An arginine on a helix of tRNA pseudouridine synthase B from Opitutus terrae stood out at the target site, its long, charged side chain set among leucines, alanines and a phenylalanine. A 63-residue minibinder lay against this surface with two helices. All structures and binding outcomes described here were computed, not measured.

Target sequence: MIQPRKELDGVLLVDKPTAHTSHDVVARLRRKLNMKRIGHAGTLDPMATGLMILLIGKATTISQYLTSLDKEYEGTIELGKVTDSQDADGEVLSTLPVPPFTEAEIRAAMAGFMGDQYQTPPMYSAIKVDGVPLYKTARKGGEVEREPRFIRVSSFELTRFALPQFDFRLRCTKGTYVRTIAHDLGQRLGCGAHLAALRRTATDKFKLADALTLDAIEALPLPEIEKRLIPVYQAAPSIVG

Starting binder: MSAYDRFPPRAKAILAFYLQYKERQREVVRRHREEGSDESLAAALRRLRDAHGRRFYRYFFDQ

Co-folded model of the target and the binder:
Amino acid sequence: MIQPRKELDGVLLVDKPTAHTSHDVVARLRRKLNMKRIGHAGTLDPMATGLMILLIGKATTISQYLTSLDKEYEGTIELGKVTDSQDADGEVLSTLPVPPFTEAEIRAAMAGFMGDQYQTPPMYSAIKVDGVPLYKTARKGGEVEREPRFIRVSSFELTRFALPQFDFRLRCTKGTYVRTIAHDLGQRLGCGAHLAALRRTATDKFKLADALTLDAIEALPLPEIEKRLIPVYQAAPSIVG
Amino acid sequence: MSAYDRFPPRAKAILAFYLQYKERQREVVRRHREEGSDESLAAALRRLRDAHGRRFYRYFFDQ
Repeated sequence: MIQPRKELDGVLLVDKPTAHTSHDVVARLRRKLNMKRIGHAGTLDPMATGLMILLIGKATTISQYLTSLDKEYEGTIELGKVTDSQDADGEVLSTLPVPPFTEAEIRAAMAGFMGDQYQTPPMYSAIKVDGVPLYKTARKGGEVEREPRFIRVSSFELTRFALPQFDFRLRCTKGTYVRTIAHDLGQRLGCGAHLAALRRTATDKFKLADALTLDAIEALPLPEIEKRLIPVYQAAPSIVG
Repeated sequence: MSAYDRFPPRAKAILAFYLQYKERQREVVRRHREEGSDESLAAALRRLRDAHGRRFYRYFFDQ
């Protein structure tokens, strides 16, 4: 070989398809780039779509910084059905009639979730207790006490009203489980609810509009992918600078 | 005029009910941190959540 292999470094914005774990996305990118040093800056549930921040090479060192940034989501909440995972992937635990809430009443309930509050992580999560991720315990039918986590919701807007469903846009801090917002909203309304759809549209300054689908990335030659990488100093100026 | 003032009366009541809940949640956390408790914070907040849900249902959908 006359020319040495070039190692890629940077942040890649990916639009995750549904029915993929965050690990599945990383694995496909590792194959495409022929590189093992690839991580991400925050998981998305398998049912969710939208922005995943992939960390290539040296960019893996800024994972905690990027994971800590605020997030923006669009999604759908379905009233009347409670699931064990608090989203549409889980088994239905109960079904209740949905009162004929008006659009204004749903907006009022959503406004009540604005600002600072505490949220208990769902049992179907990657949070570890005694070294074991909660999702493993939940699959075995167990339950453990979980430490409540502080979250802040900076916006929670109704975007479509079609009971028993409604669509929303949400901005929130790290560690927010949108599934749990949906669940808690349904409990407070008395009819139950779960998260029927979720799409992450932003992480701070990183926008989904600037992301490529996983299929598109796999179709590009490596030089074109390299041009799309955001340099570490640009992605995390407060850490590098 | 605030967005609250534009809501119909029942929607205003729903929002006011949730604002009271958030204030009680902050108070539970403050007391737990400053005064201590035999009960875990998670258990205290779960009790508050469940009680609020029952109160909401009775207030808006039951007699």

Each candidate carried replacements in the binder and was compared with the parent sequence, the best design up to that point.

## Candidate 1: K22→M

K22→M, in the first helix, was predicted to be harmless. Lysine had hydrogen-bonded to the backbone of target M114, whereas methionine rested against target G115 and Q117. The new packing may have offset the lost bond, and the parent sequence stayed unchanged.

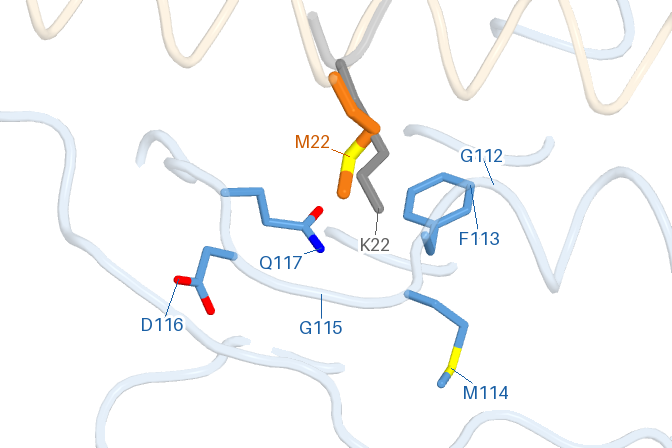
K22→M near target M114, G115 and Q117, with the old side chain gray, the new one orange and target residues blue. Here and below, any dashes link polar atoms that lie close in one sampled model; the text follows the consensus of the predictions, so the two can differ.

## Candidate 2: Y18→F

With Y18→F, in the first helix, computed binding went up sharply. Tyrosine had touched target A109, G112 and the arginine, R188, and hydrogen-bonded to the backbone of R188 and L189. Phenylalanine gave up those bonds but extended the packing to target F113, L185 and L189. This largely nonpolar hollow apparently suited a ring with no hydroxyl to accommodate. The candidate became the parent sequence.

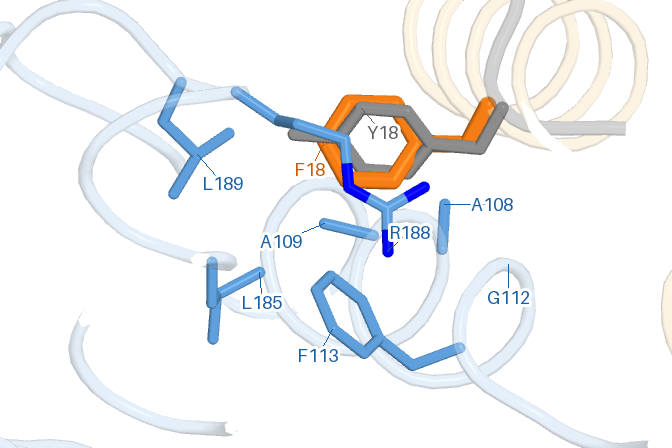
Y18→F among target F113, L185, R188 and L189.

## Candidate 3: I14→L and Q25→Y

The first-helix pair I14→L and Q25→Y left computed binding about level and was not kept. Leucine retained isoleucine's contacts and also reached target L189. Tyrosine stayed against target Y118, exchanging a hydrogen bond to that residue's backbone for one to target T120. Packing lost elsewhere, at target L185 and P148, may have cancelled any benefit.

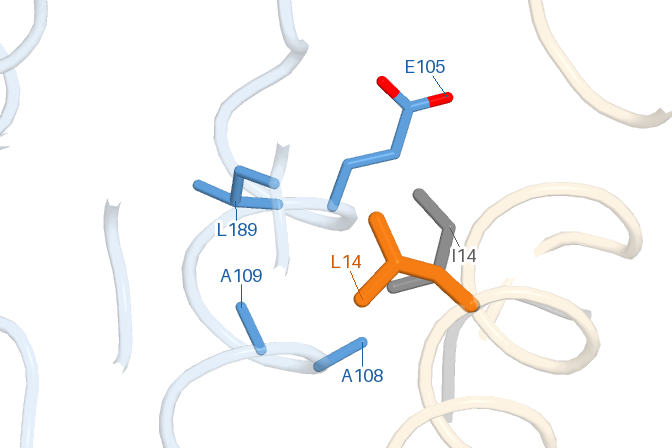
I14→L beside target E105, A108, A109 and L189.

## Candidate 4: F7→L

F7→L, in the loop before the first helix, brought neither a predicted gain nor a loss. Phenylalanine had leaned on target R107 and A108, while the smaller leucine found no lasting partner, suggesting that these contacts were dispensable. The parent sequence was retained.

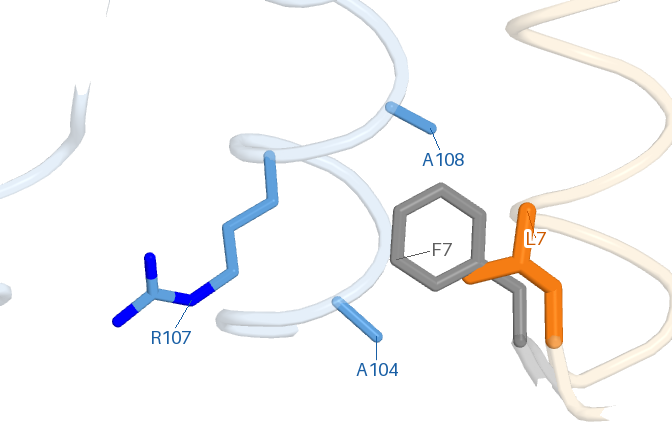
F7→L near target A104, R107 and A108.

## Candidate 5: F56→L

In the second helix, F56→L was predicted to be harmless, and it was not adopted. Leucine preserved the nonpolar contact with target L189 but fell short of target F101, so the ring's extra reach seemed to contribute little.

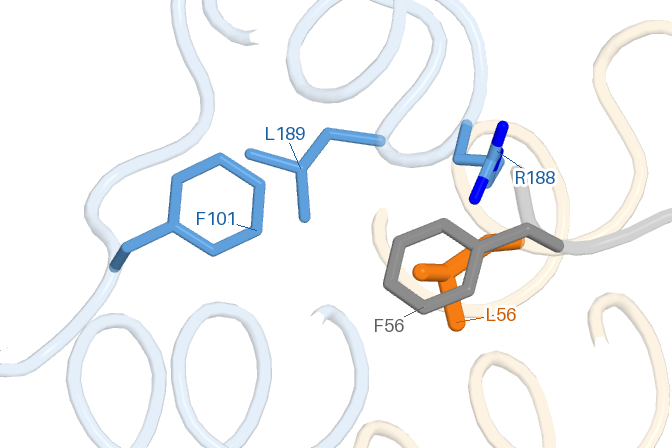
F56→L with target F101, R188 and L189.

## Candidate 6: K22→N and R58→Q

The candidate carrying K22→N and R58→Q was predicted to bind more tightly and became the parent sequence. In place of lysine's bond to the target M114 backbone, the shorter asparagine hydrogen-bonded to target R188 and the G112 backbone, as suits an amide that can both accept and donate. Binder position 58, in the second helix, had no stable contact before or after, while binder R49 and D50 gained contacts with target D184 and Q187, respectively. Asparagine offered a plausible explanation, but neither replacement was tested alone.

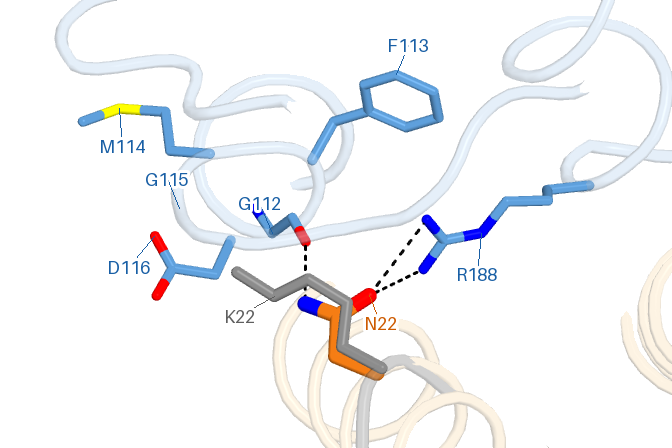
K22→N near target G112, M114 and R188.

## Candidate 7: A42→H, D50→N and Y57→W

The modelled interface deteriorated badly with A42→H, D50→N and Y57→W, all in the second helix, and they were discarded. Histidine traded alanine's contact with target P148 for T120, M123 and E145. Asparagine lost the hydrogen bond to target Q187, and tryptophan lost touch with target P99. The salt bridge from binder R49 to target D184 also disappeared. No single replacement could be blamed.

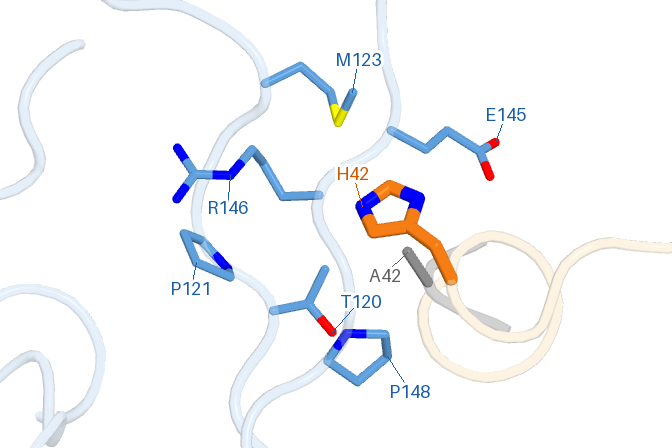
A42→H among target T120, M123, E145 and P148.

## Candidate 8: P8→S

Computed binding hardly moved with the loop replacement P8→S, which was set aside. Proline had rested on target A104, and the more flexible serine held no consistent contact. As at binder position 7, the loop's packing appeared to matter little.

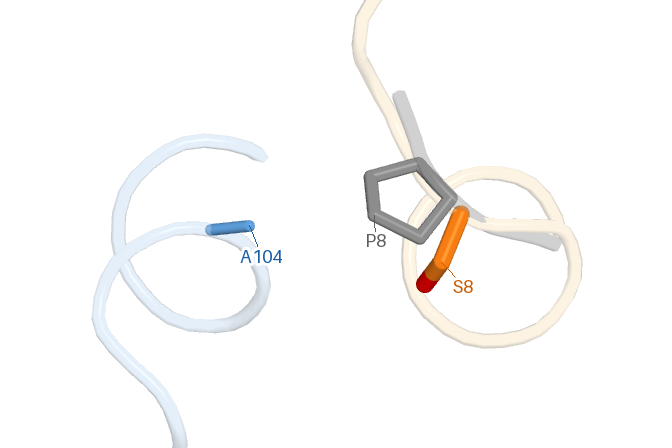
P8→S beside target A104.

## Candidate 9: A11→Q and F18→G

Together, A11→Q and F18→G in the first helix were predicted to be harmful and were dropped. Glutamine kept alanine's contact with target A104 but touched A108 instead of E105. Glycine, lacking a side chain, only grazed target G112 and R188. Emptying the hollow probably contributed, although the two effects were not separated.

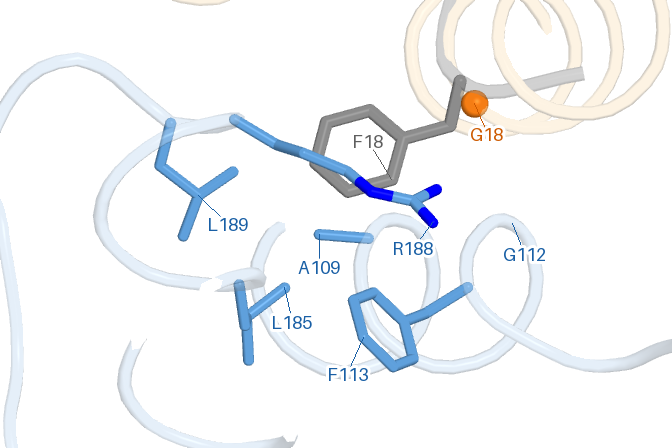
F18→G with target G112, F113, L185 and R188.

## Candidate 10: F18→V and D50→E

F18→V with D50→E produced a large predicted loss, so the parent sequence stood. Valine was nonpolar but too short to reach target L185 and L189, and the longer glutamate failed to reproduce aspartate's bond to target Q187. Binder Q25 also came away from target Q117 and Y118. The cost may therefore have been spread over both helices.

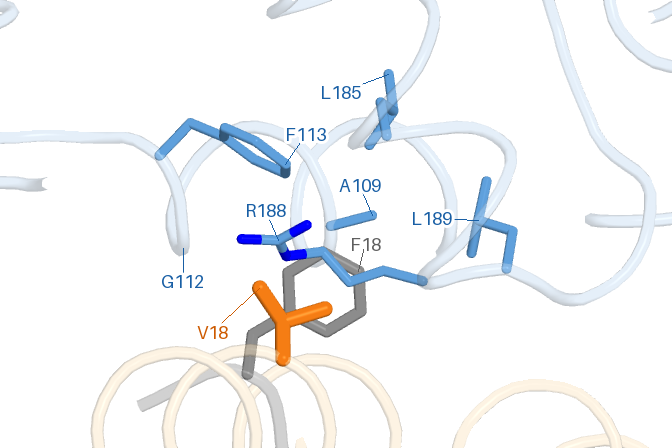
F18→V among target A109, F113, L185 and L189.

## Candidate 11: F18→Q, R49→V and F61→I

Combining F18→Q, R49→V and F61→I gave a candidate predicted to bind more weakly, and it was not kept. Polar glutamine hydrogen-bonded to target R188 but abandoned the rest of the hollow. Uncharged valine lost arginine's salt bridge to target D184, while isoleucine, near the binder's end, still touched target P99 and F101. The first two replacements thus seemed the likelier causes.

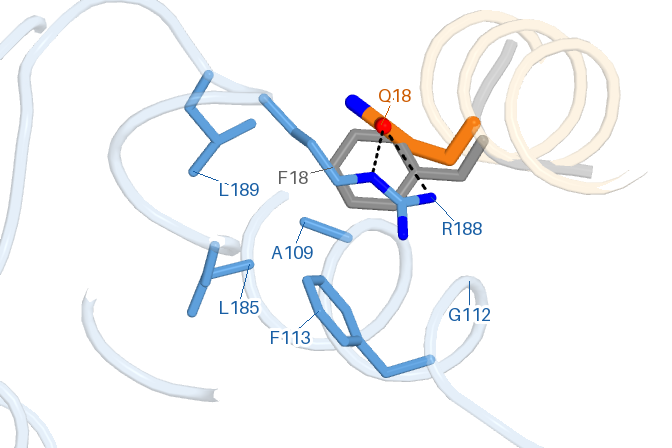
F18→Q near target F113, R188 and L189.

## Candidate 12: F7→L, R26→A and F56→L

The modelled interface improved with F7→L, R26→A and F56→L, and all three entered the parent sequence. The leucines again shed the rings' contacts with target R107, A108 and F101, and alanine removed a first-helix arginine that had only brushed target D116. Elsewhere, binder I14 reached target F101, and binder Y57 gained packing against target C191 and a hydrogen bond to the P97 backbone. Each leucine had been neutral alone in an earlier parent, so the gain could have come from R26→A or from the combination. The replaced residues' own contacts did not explain it.

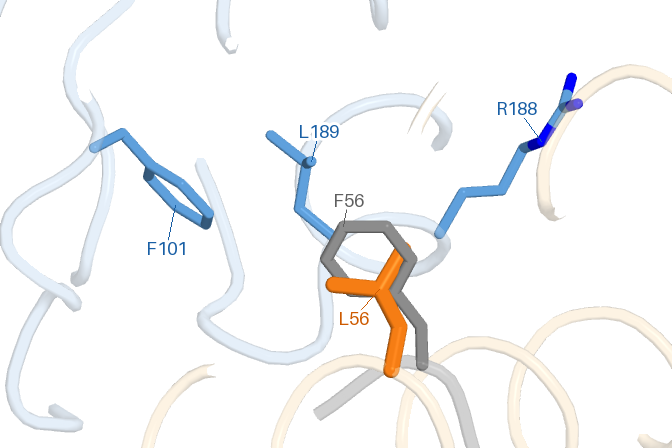
F56→L beside target F101, R188 and L189.

## Candidate 13: R49→Q and L56→Q

R49→Q and L56→Q, both in the second helix, were predicted to be harmless but were not carried forward. Binder Q49 formed hydrogen bonds to target D184 and R188, perhaps compensating for the lost salt bridge. Binder Q56 merely skimmed target R188 and L189, suggesting that leucine's packing against L189 was not essential.

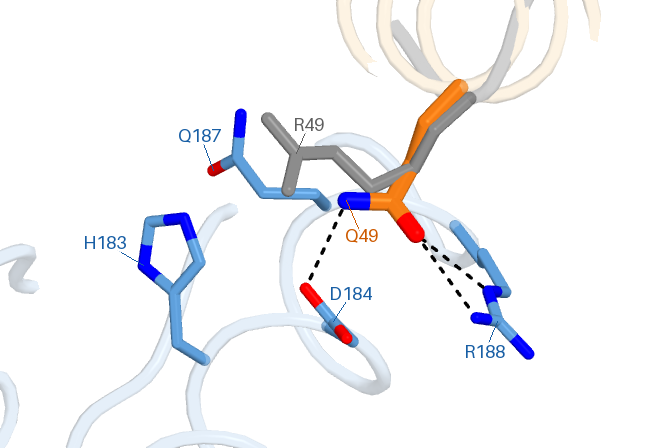
R49→Q near target D184, Q187 and R188.

## Candidate 14: A11→K

Computed binding went down steeply with A11→K, which was rejected. Alanine had sat close against target A104 and E105, but lysine made only glancing contact, despite carrying the opposite charge to E105. Binder R10 and I14 lost packing too. The long side chain probably could not fit where the helices approached closely.

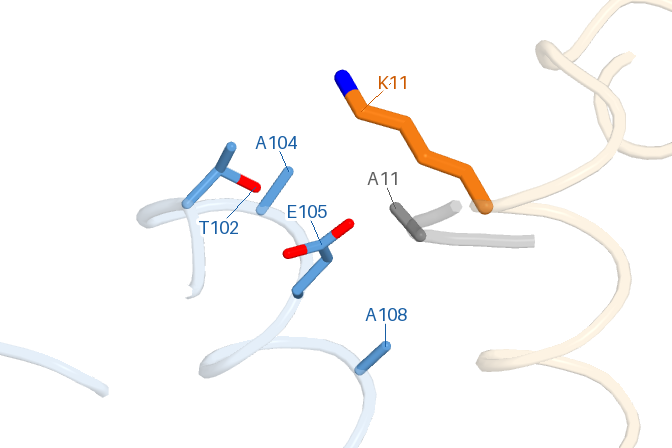
A11→K beside target T102, A104 and E105.

## Candidate 15: F18→G and R49→F

F18→G with R49→F was predicted to be very harmful, and the parent sequence remained. The binder could not be placed reliably on the target, so its new contacts were unknown. Losing both the ring in the hollow and the salt bridge to target D184 was a plausible cause.

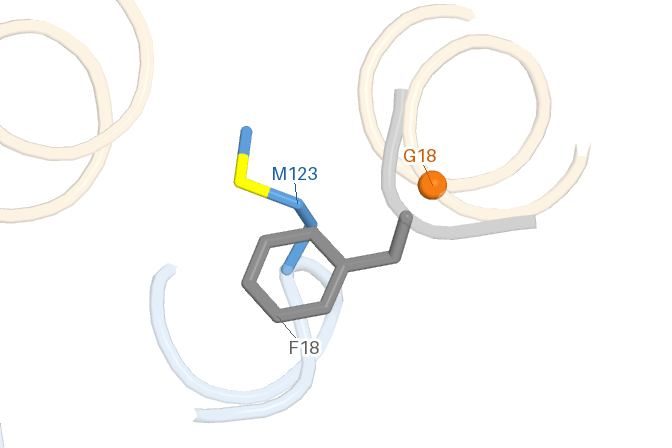
F18→G with target M123, the old binder laid onto the new pose.

## What the predictions favored

Candidate 12 was the best design overall, predicted to bind far more tightly than the starting binder through a confidently modelled interface. It carried F7→L, Y18→F, K22→N, R26→A, F56→L and R58→Q.

Final binder: MSAYDRLPPRAKAILAFFLQYNERQAEVVRRHREEGSDESLAAALRRLRDAHGRRLYQYFFDQ

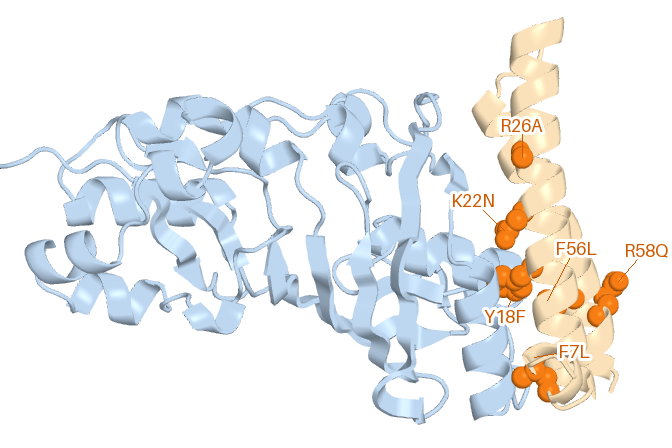
The final complex, with the target pale blue, the binder pale orange and side chains that differ from the start as orange spheres.

Above all, the predictions favored phenylalanine at binder position 18, filling the hollow formed by target A109, G112, F113, L185, R188 and L189. Along the same helix they favored a small residue at 11, a branched nonpolar one at 14 and, less certainly, asparagine at 22. On the second helix, the preferred design offered polar partners for target D184 and Q187 at positions 49 and 50, and tyrosine at 57 near target P97 and P99. Binder positions 7, 8 and 56 were tolerant.

The predictions argued against a ring hydroxyl at binder position 18 and lysine at 11. Small or polar residues at 18 also appeared best avoided, although they were tested only alongside other replacements.